User: The target is the Por secretion system C-terminal sorting domain-containing protein from Neolewinella agarilytica.

Target sequence: MVNINFTAEASGEAVLSLTDMMGRTISQRSLQVTEGLQTQTVDLSNTASGAYLLRVNVDGRQMVKRIVRQ

Starting nanobody: QVQLQESGGGTVQPGGSLKLSCSAAPERTFGIEVMGWFRQAPGQEREFVAGIDRRGGETYYADSVKGRFTISRDNAMNAVYLQMNSVKAEDTAVYYCAAVDVSLVYNSSDLYAYWGQGTQVTVSS

Modelled complex:
Amino acid sequence: MVNINFTAEASGEAVLSLTDMMGRTISQRSLQVTEGLQTQTVDLSNTASGAYLLRVNVDGRQMVKRIVRQ
Amino acid sequence: QVQLQESGGGTVQPGGSLKLSCSAAPERTFGIEVMGWFRQAPGQEREFVAGIDRRGGETYYADSVKGRFTISRDNAMNAVYLQMNSVKAEDTAVYYCAAVDVSLVYNSSDLYAYWGQGTQVTVSS
């Protein structure tokens, strides 16, 4: 499990999509968030070591985080 | 606004080699963590070719180019290169440089936020 932080610009549905560097979706989940700083966990237990990208989409606005599985 | 500029495209014979370059304007590179190459042939969807992780230097390749193409980066981290060896007719495409910027919040579902205009590679006998 890896903790990630992001700031939601408004309350709404957040979609978290874990991808490899090629853009292939490994896992995806949705949750409701409130405006402000959010802390969420990402499960990497079924992935190989290396770097991954996490898409965080809140109400149509996207940000991307780099996550490393050691 | 980051602009990516590709260069190095052209015509090459089957079995030949070609090197593509992509540079990012230096004023906005601190959020760029991944740079890569995609390609699109006529009538096909755009496909991933190769990528490189800026911090760790890890490289990633589509199966169709492994062993033939090599992605590398400048130590200043403003440029990436794609060395294309043993090229085949199926490598004919427009090649696009693209980048992931982890400092952005944007209104797109695309994982890669920045794209170049593309450079044509034609493999012909």

Advisor: Every structure and binding outcome here is a computed prediction, not a measurement.

User: The binder's Ser108, numbered sequentially along the chain, sits in CDR3 and grazes target Gly60 and Gln62. Tell me plainly whether S108N helps or harms binding.

Advisor: It harms predicted binding, so the starting design remains the baseline. No reliable pose emerges, and the serine's faint contacts don't explain why.

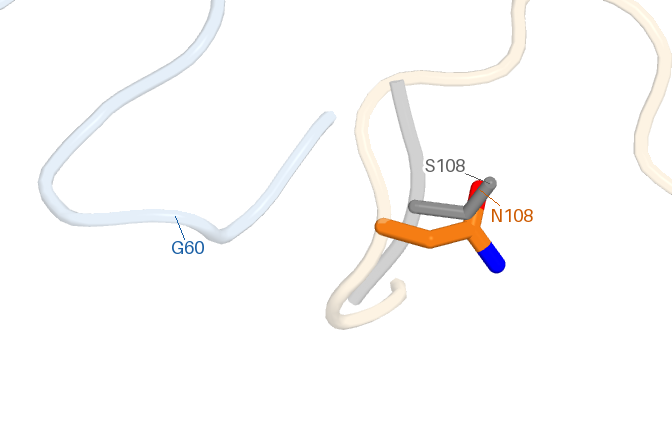
S108N beside target Gly60, with the old side chain gray, the new one orange and the target blue. Here and below, any dashes link polar atoms that lie close in one sampled model; a bond that most other predictions lack is treated as absent in the text.

User: CDR3's Leu104 brushes target Gln62, Met63 and Val64. Is the L104F variant going to bind worse?

Advisor: Yes, far worse in the prediction, with no dependable placement on the target. The rigid ring may disturb the loop's shape.

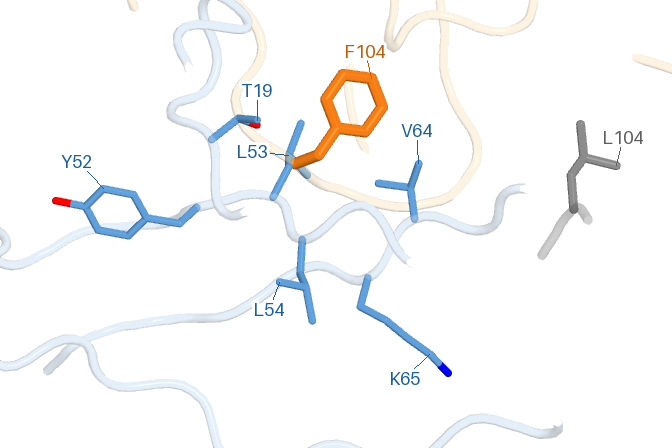
L104F overlaid on the baseline pose, near target Leu53, Val64 and Lys65.

User: CDR2's Glu58 only just reaches target Gly50 and Ala51. Does E58W make this a weaker binder?

Advisor: No, a stronger one is predicted, and it becomes the baseline. Trp58 lies against target Ser49, Gly50 and Ala51, whose small side chains probably leave room for a broad ring. The binder's Asp53 also gains contact with target Ala51, and its Tyr60 hydrogen-bonds to that alanine's backbone.

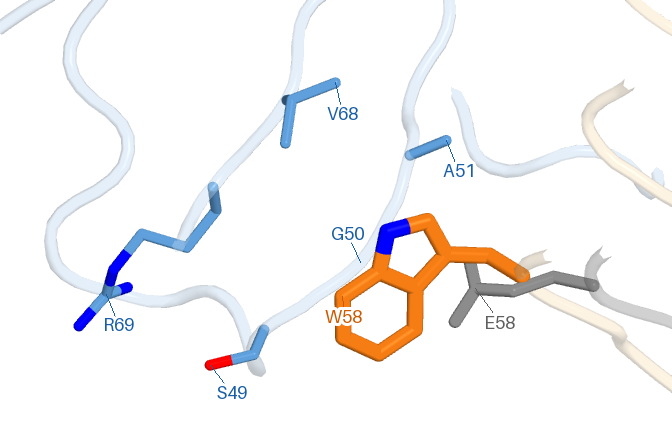
E58W with target Ser49, Gly50, Ala51 and Val68.

User: CDR2's Gly51 skims target Met21. Which direction does affinity move with G51P?

Advisor: Downward, as modelled, so glycine stays. Pro51 presses against Met21, but binder Asp53 loses its packing against target Ala51 and Arg66. Proline's constrained backbone may shift CDR2.

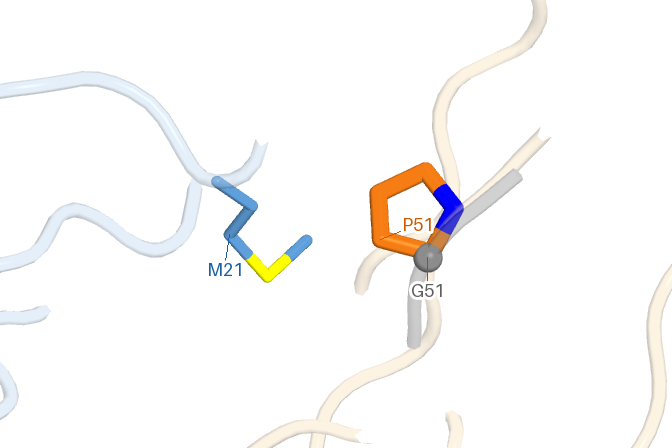
G51P beside target Met21.

User: Binder Trp58 covers the target's Ser49 to Ala51 loop, Val105 contacts target Arg61 and Met63, and Ser108 grazes target Gln62. What is the expected outcome of W58S/V105T/S108T?

Advisor: Probably greatly diminished binding, and the complex cannot be modelled with confidence. Losing the ring and making a packing valine polar could both contribute.

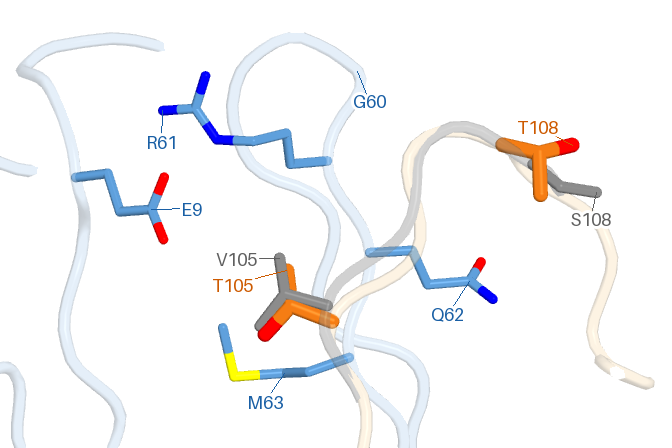
V105T/S108T near target Arg61, Gln62 and Met63.

User: In CDR3, Leu104 brushes target Gln62 to Val64, Leu111 rests on target Leu53, Arg55 and Val64, and Tyr112 hydrogen-bonds to target Met21's backbone. How should L104I/L111F/Y112V rank against the baseline?

Advisor: Far below it in predicted binding, with no trustworthy pose. Valine cannot supply the tyrosine's hydrogen bond, and phenylalanine may crowd the target's strands, but these effects aren't separated.

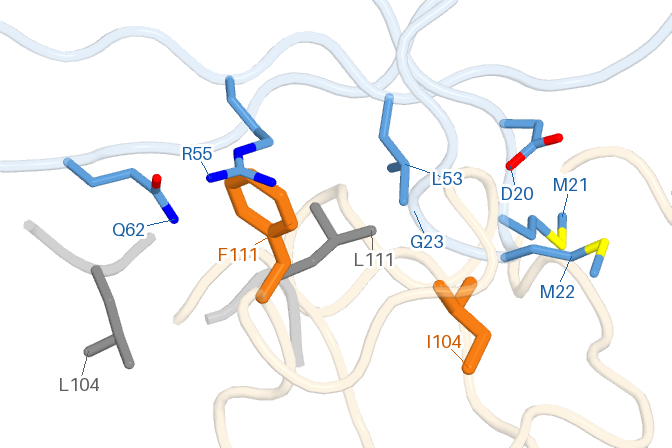
L104I/L111F overlaid on the baseline pose, near target Met21, Leu53 and Arg55.

User: CDR3's Tyr106 hydrogen-bonds to target Gln62 through backbone and side chain, Asn107 bonds to target Arg61, and Ser109 has a backbone hydrogen bond with target Arg55. Does Y106V/N107S/S109P help or harm?

Advisor: It harms predicted binding severely and leaves the pose uncertain. Proline may bend this hydrogen-bonded stretch out of register, while the shorter serine may miss Arg61.

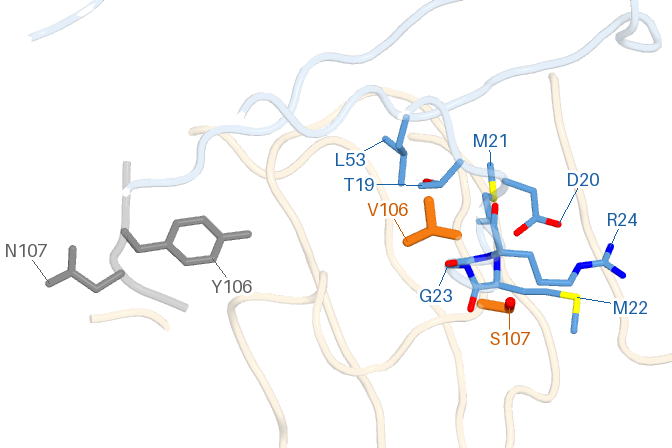
Y106V/N107S overlaid on the baseline pose, near target Met21, Met22 and Leu53.

User: Binder Ile52 grazes target Met21, Tyr60 contacts target Met21 and Ala51, and Val102 sits against target Val64 and Lys65. Is I52A/Y60F/V102F going to bind worse?

Advisor: Yes, much worse by prediction, and no convincing complex appears. The missing hydroxyl at 60, added bulk at 102 or reduced support for CDR2 could each matter.

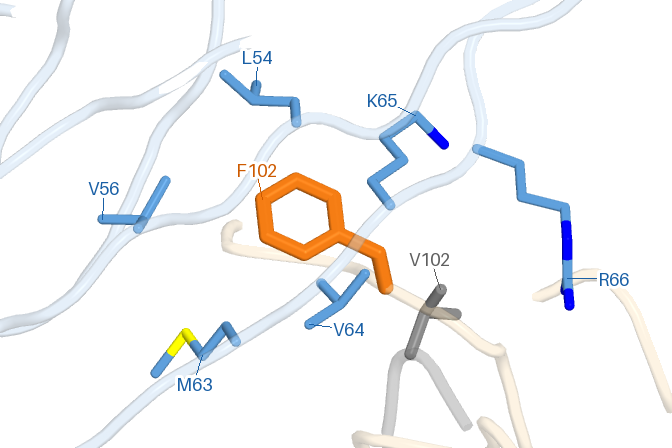
V102F near target Met63, Val64 and Lys65.

User: Binder Leu111 nestles against target Leu53, Arg55 and Val64. Does L111M weaken binding?

Advisor: Yes, it is predicted to, so leucine stays. Met111 keeps Leu53 and Arg55 but trades Val64 for target Gly23, and binder Val34 loses contact with Leu53. Leucine's branched shape seems to fit this hydrophobic patch better.

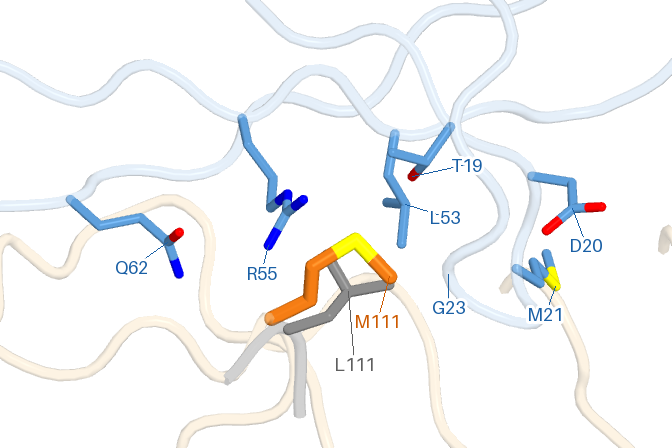
L111M with target Gly23, Leu53 and Arg55.

User: Binder Tyr60 and Tyr112 hydrogen-bond to the target backbone at Ala51 and Met21, respectively, and Leu111 fills that patch. Which way does affinity move with Y60I/L111I/Y112V?

Advisor: Sharply downward in the prediction, without a settled pose. Removing both hydroxyls and moving the branch point at 111 plausibly costs both polar and packing contacts.

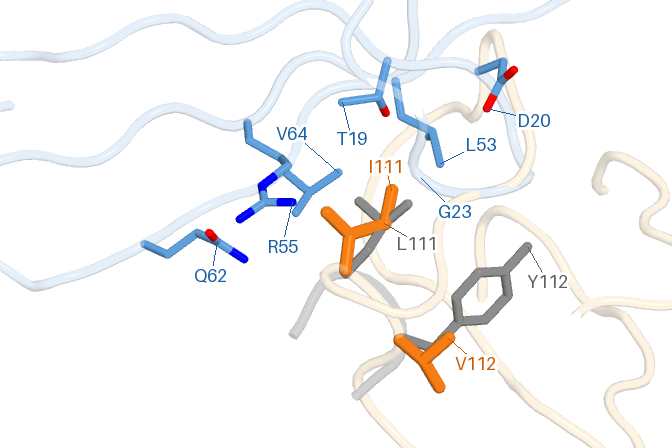
L111I/Y112V overlaid on the baseline pose, near target Leu53, Arg55 and Val64.

User: Binder Asp53 touches target Ala51 and forms a salt bridge with target Arg66. In CDR3, Val100 meets target Leu53 and Val64, and Ser109 bonds to target Arg55. What should I expect from D53W/V100H/S109D?

Advisor: Probably much poorer binding. No reliable arrangement is found. Tryptophan cannot keep the salt bridge, and histidine may be too large and polar for the valine's place, though neither is tested alone.

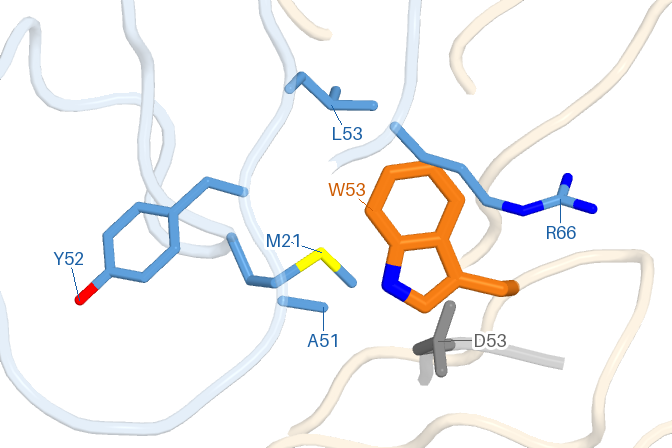
D53W near target Met21, Ala51 and Arg66.

User: Binder Trp58 lies on target Ser49 to Ala51, Leu104 skims target Gln62 to Val64, and Tyr106 bonds to that glutamine. Where does W58S/L104R/Y106L rank?

Advisor: Below the baseline, as computed. Ser58 makes no lasting contact, Arg104 only brushes the target, and Leu106 keeps the backbone bond. The Ala51 contacts that came with Trp58 disappear, as does binder Val102's contact with target Lys65. Losing the tryptophan is a plausible contributor.

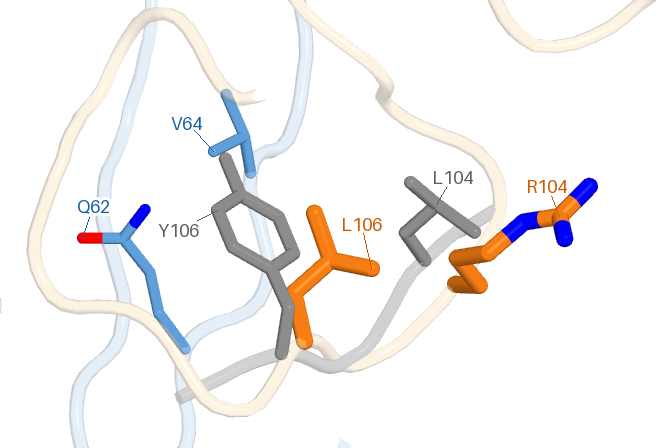
L104R/Y106L with target Gln62 and Val64.

User: Binder Ile52 lightly contacts target Met21, Asp53 meets target Ala51 and Arg66, and Tyr106 pairs with target Gln62. Tell me whether I52P/D53Y/Y106N helps or harms.

Advisor: It harms greatly in the prediction, and the binder's placement is unresolved. A proline in CDR2 and removal of the salt bridge are both suspects.

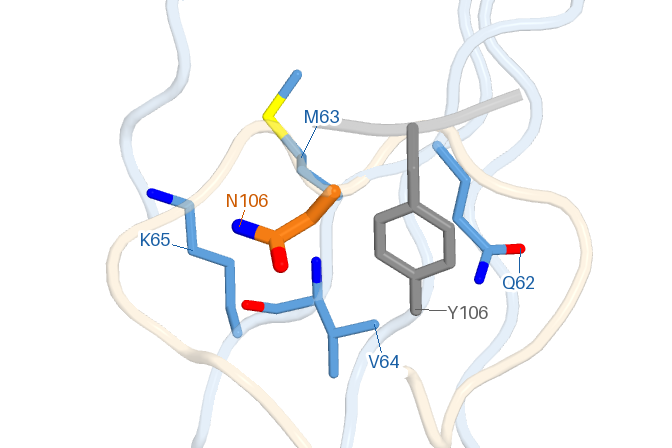
Y106N overlaid on the baseline pose, near target Gln62, Met63 and Val64.

User: Binder Tyr106 holds target Gln62 by both backbone and side chain. Is Y106S alone going to bind worse?

Advisor: No, it is predicted to bind better and becomes the baseline. Ser106 keeps the backbone-to-backbone hydrogen bond, suggesting the ring is dispensable. The side-chain bond goes, as does binder Val34's contact with target Leu53, so the contacts don't explain the gain.

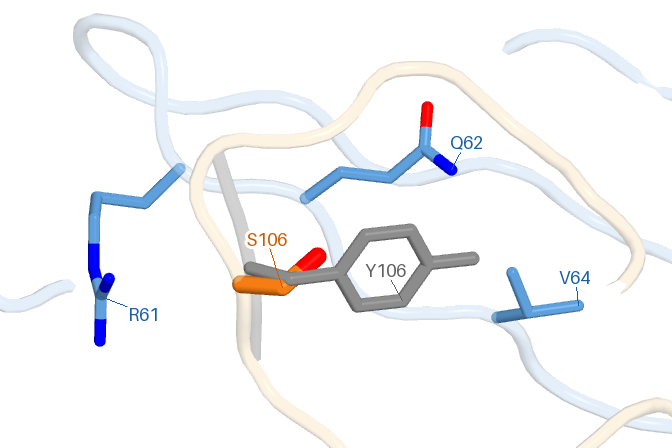
Y106S with target Arg61, Gln62 and Val64.

User: Binder Arg54 has no consistent target contact, Tyr60 meets target Met21 and Ala51, and Ser109 bonds to target Arg55. Does R54L/Y60R/S109T make a weaker binder?

Advisor: No, a stronger one as modelled, and all three mutations join the baseline. Arg60 gives up the Ala51 bond but forms a salt bridge with target Asp20 and lies along target Met21 and Met22, despite the like charge of target Arg24 nearby. Thr109 has backbone hydrogen bonds with target Arg55 and Gln62, while Leu54 stays unengaged. The new polar contacts may explain the gain, but no mutation is isolated.

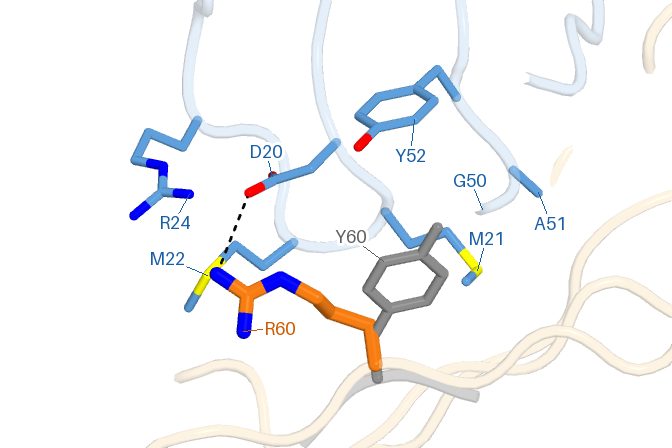
Y60R with target Asp20, Met21, Met22 and Arg24.

User: Binder Tyr112 hydrogen-bonds to target Met21's backbone. What is the expected outcome of Y112K?

Advisor: Probably greatly diminished binding, so tyrosine stays. The variant has no dependable pose. A flexible, charged lysine likely cannot replace a hydroxyl held in position by a ring.

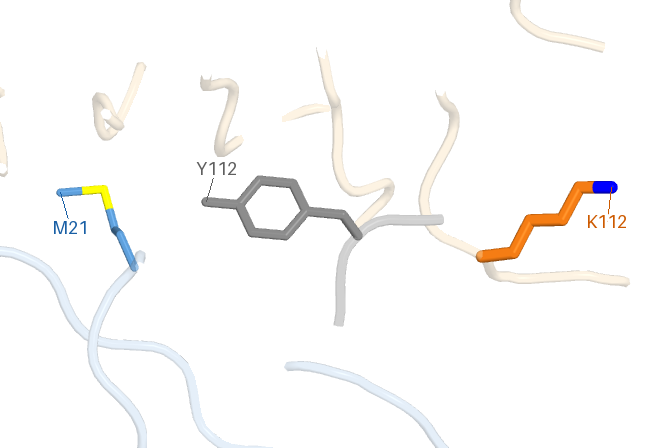
Y112K overlaid on the baseline pose, beside target Met21.

User: Which design ranks highest overall?

Advisor: The one carrying R54L/E58W/Y60R/Y106S/S109T. It is predicted to bind far better than the start, with a confidently modelled interface.

Its sequence: QVQLQESGGGTVQPGGSLKLSCSAAPERTFGIEVMGWFRQAPGQEREFVAGIDLRGGWTRYADSVKGRFTISRDNAMNAVYLQMNSVKAEDTAVYYCAAVDVSLVSNSTDLYAYWGQGTQVTVSS

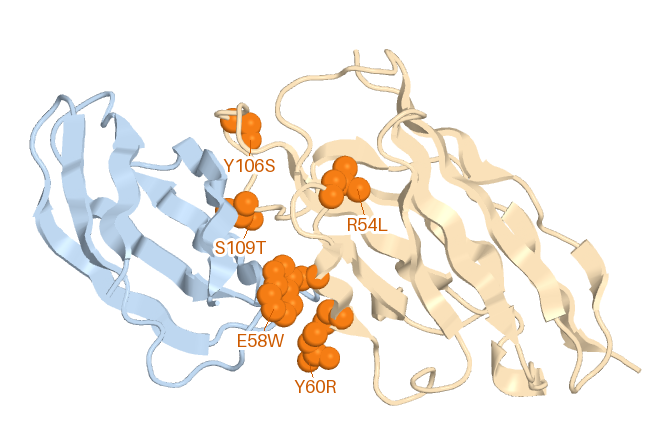
The final complex, with the target pale blue, the binder pale orange and the side chains that differ from the start as orange spheres.

User: What does this target want from a binder?

Advisor: The predictions favor a CDR3 that lays aliphatic side chains across the target's strands. Binder Val100, Val102 and Leu111 cover the patch around target Leu53 and Val64, and Val105 meets target Arg61 and Met63. Hydrogen bonds from binder positions 106, 107, 109 and 110 engage target Arg55, Arg61 and Gln62, mostly through the backbone, and a small serine suffices at 106. Binder Tyr112 reaches the backbone of target Met21, whose side chain is near binder Val34 and Phe48.

In CDR2, they favor a broad aromatic at 58 against the target's Ser49 to Ala51 loop. The best design also keeps an acid at 53 facing target Arg66 and places arginine at 60 facing target Asp20, though both positions are varied only in combination.

The predictions argue against proline at 51, phenylalanine at 104, asparagine at 108, methionine at 111 and lysine at 112. Even binder positions that scarcely reach the target can be costly to enlarge.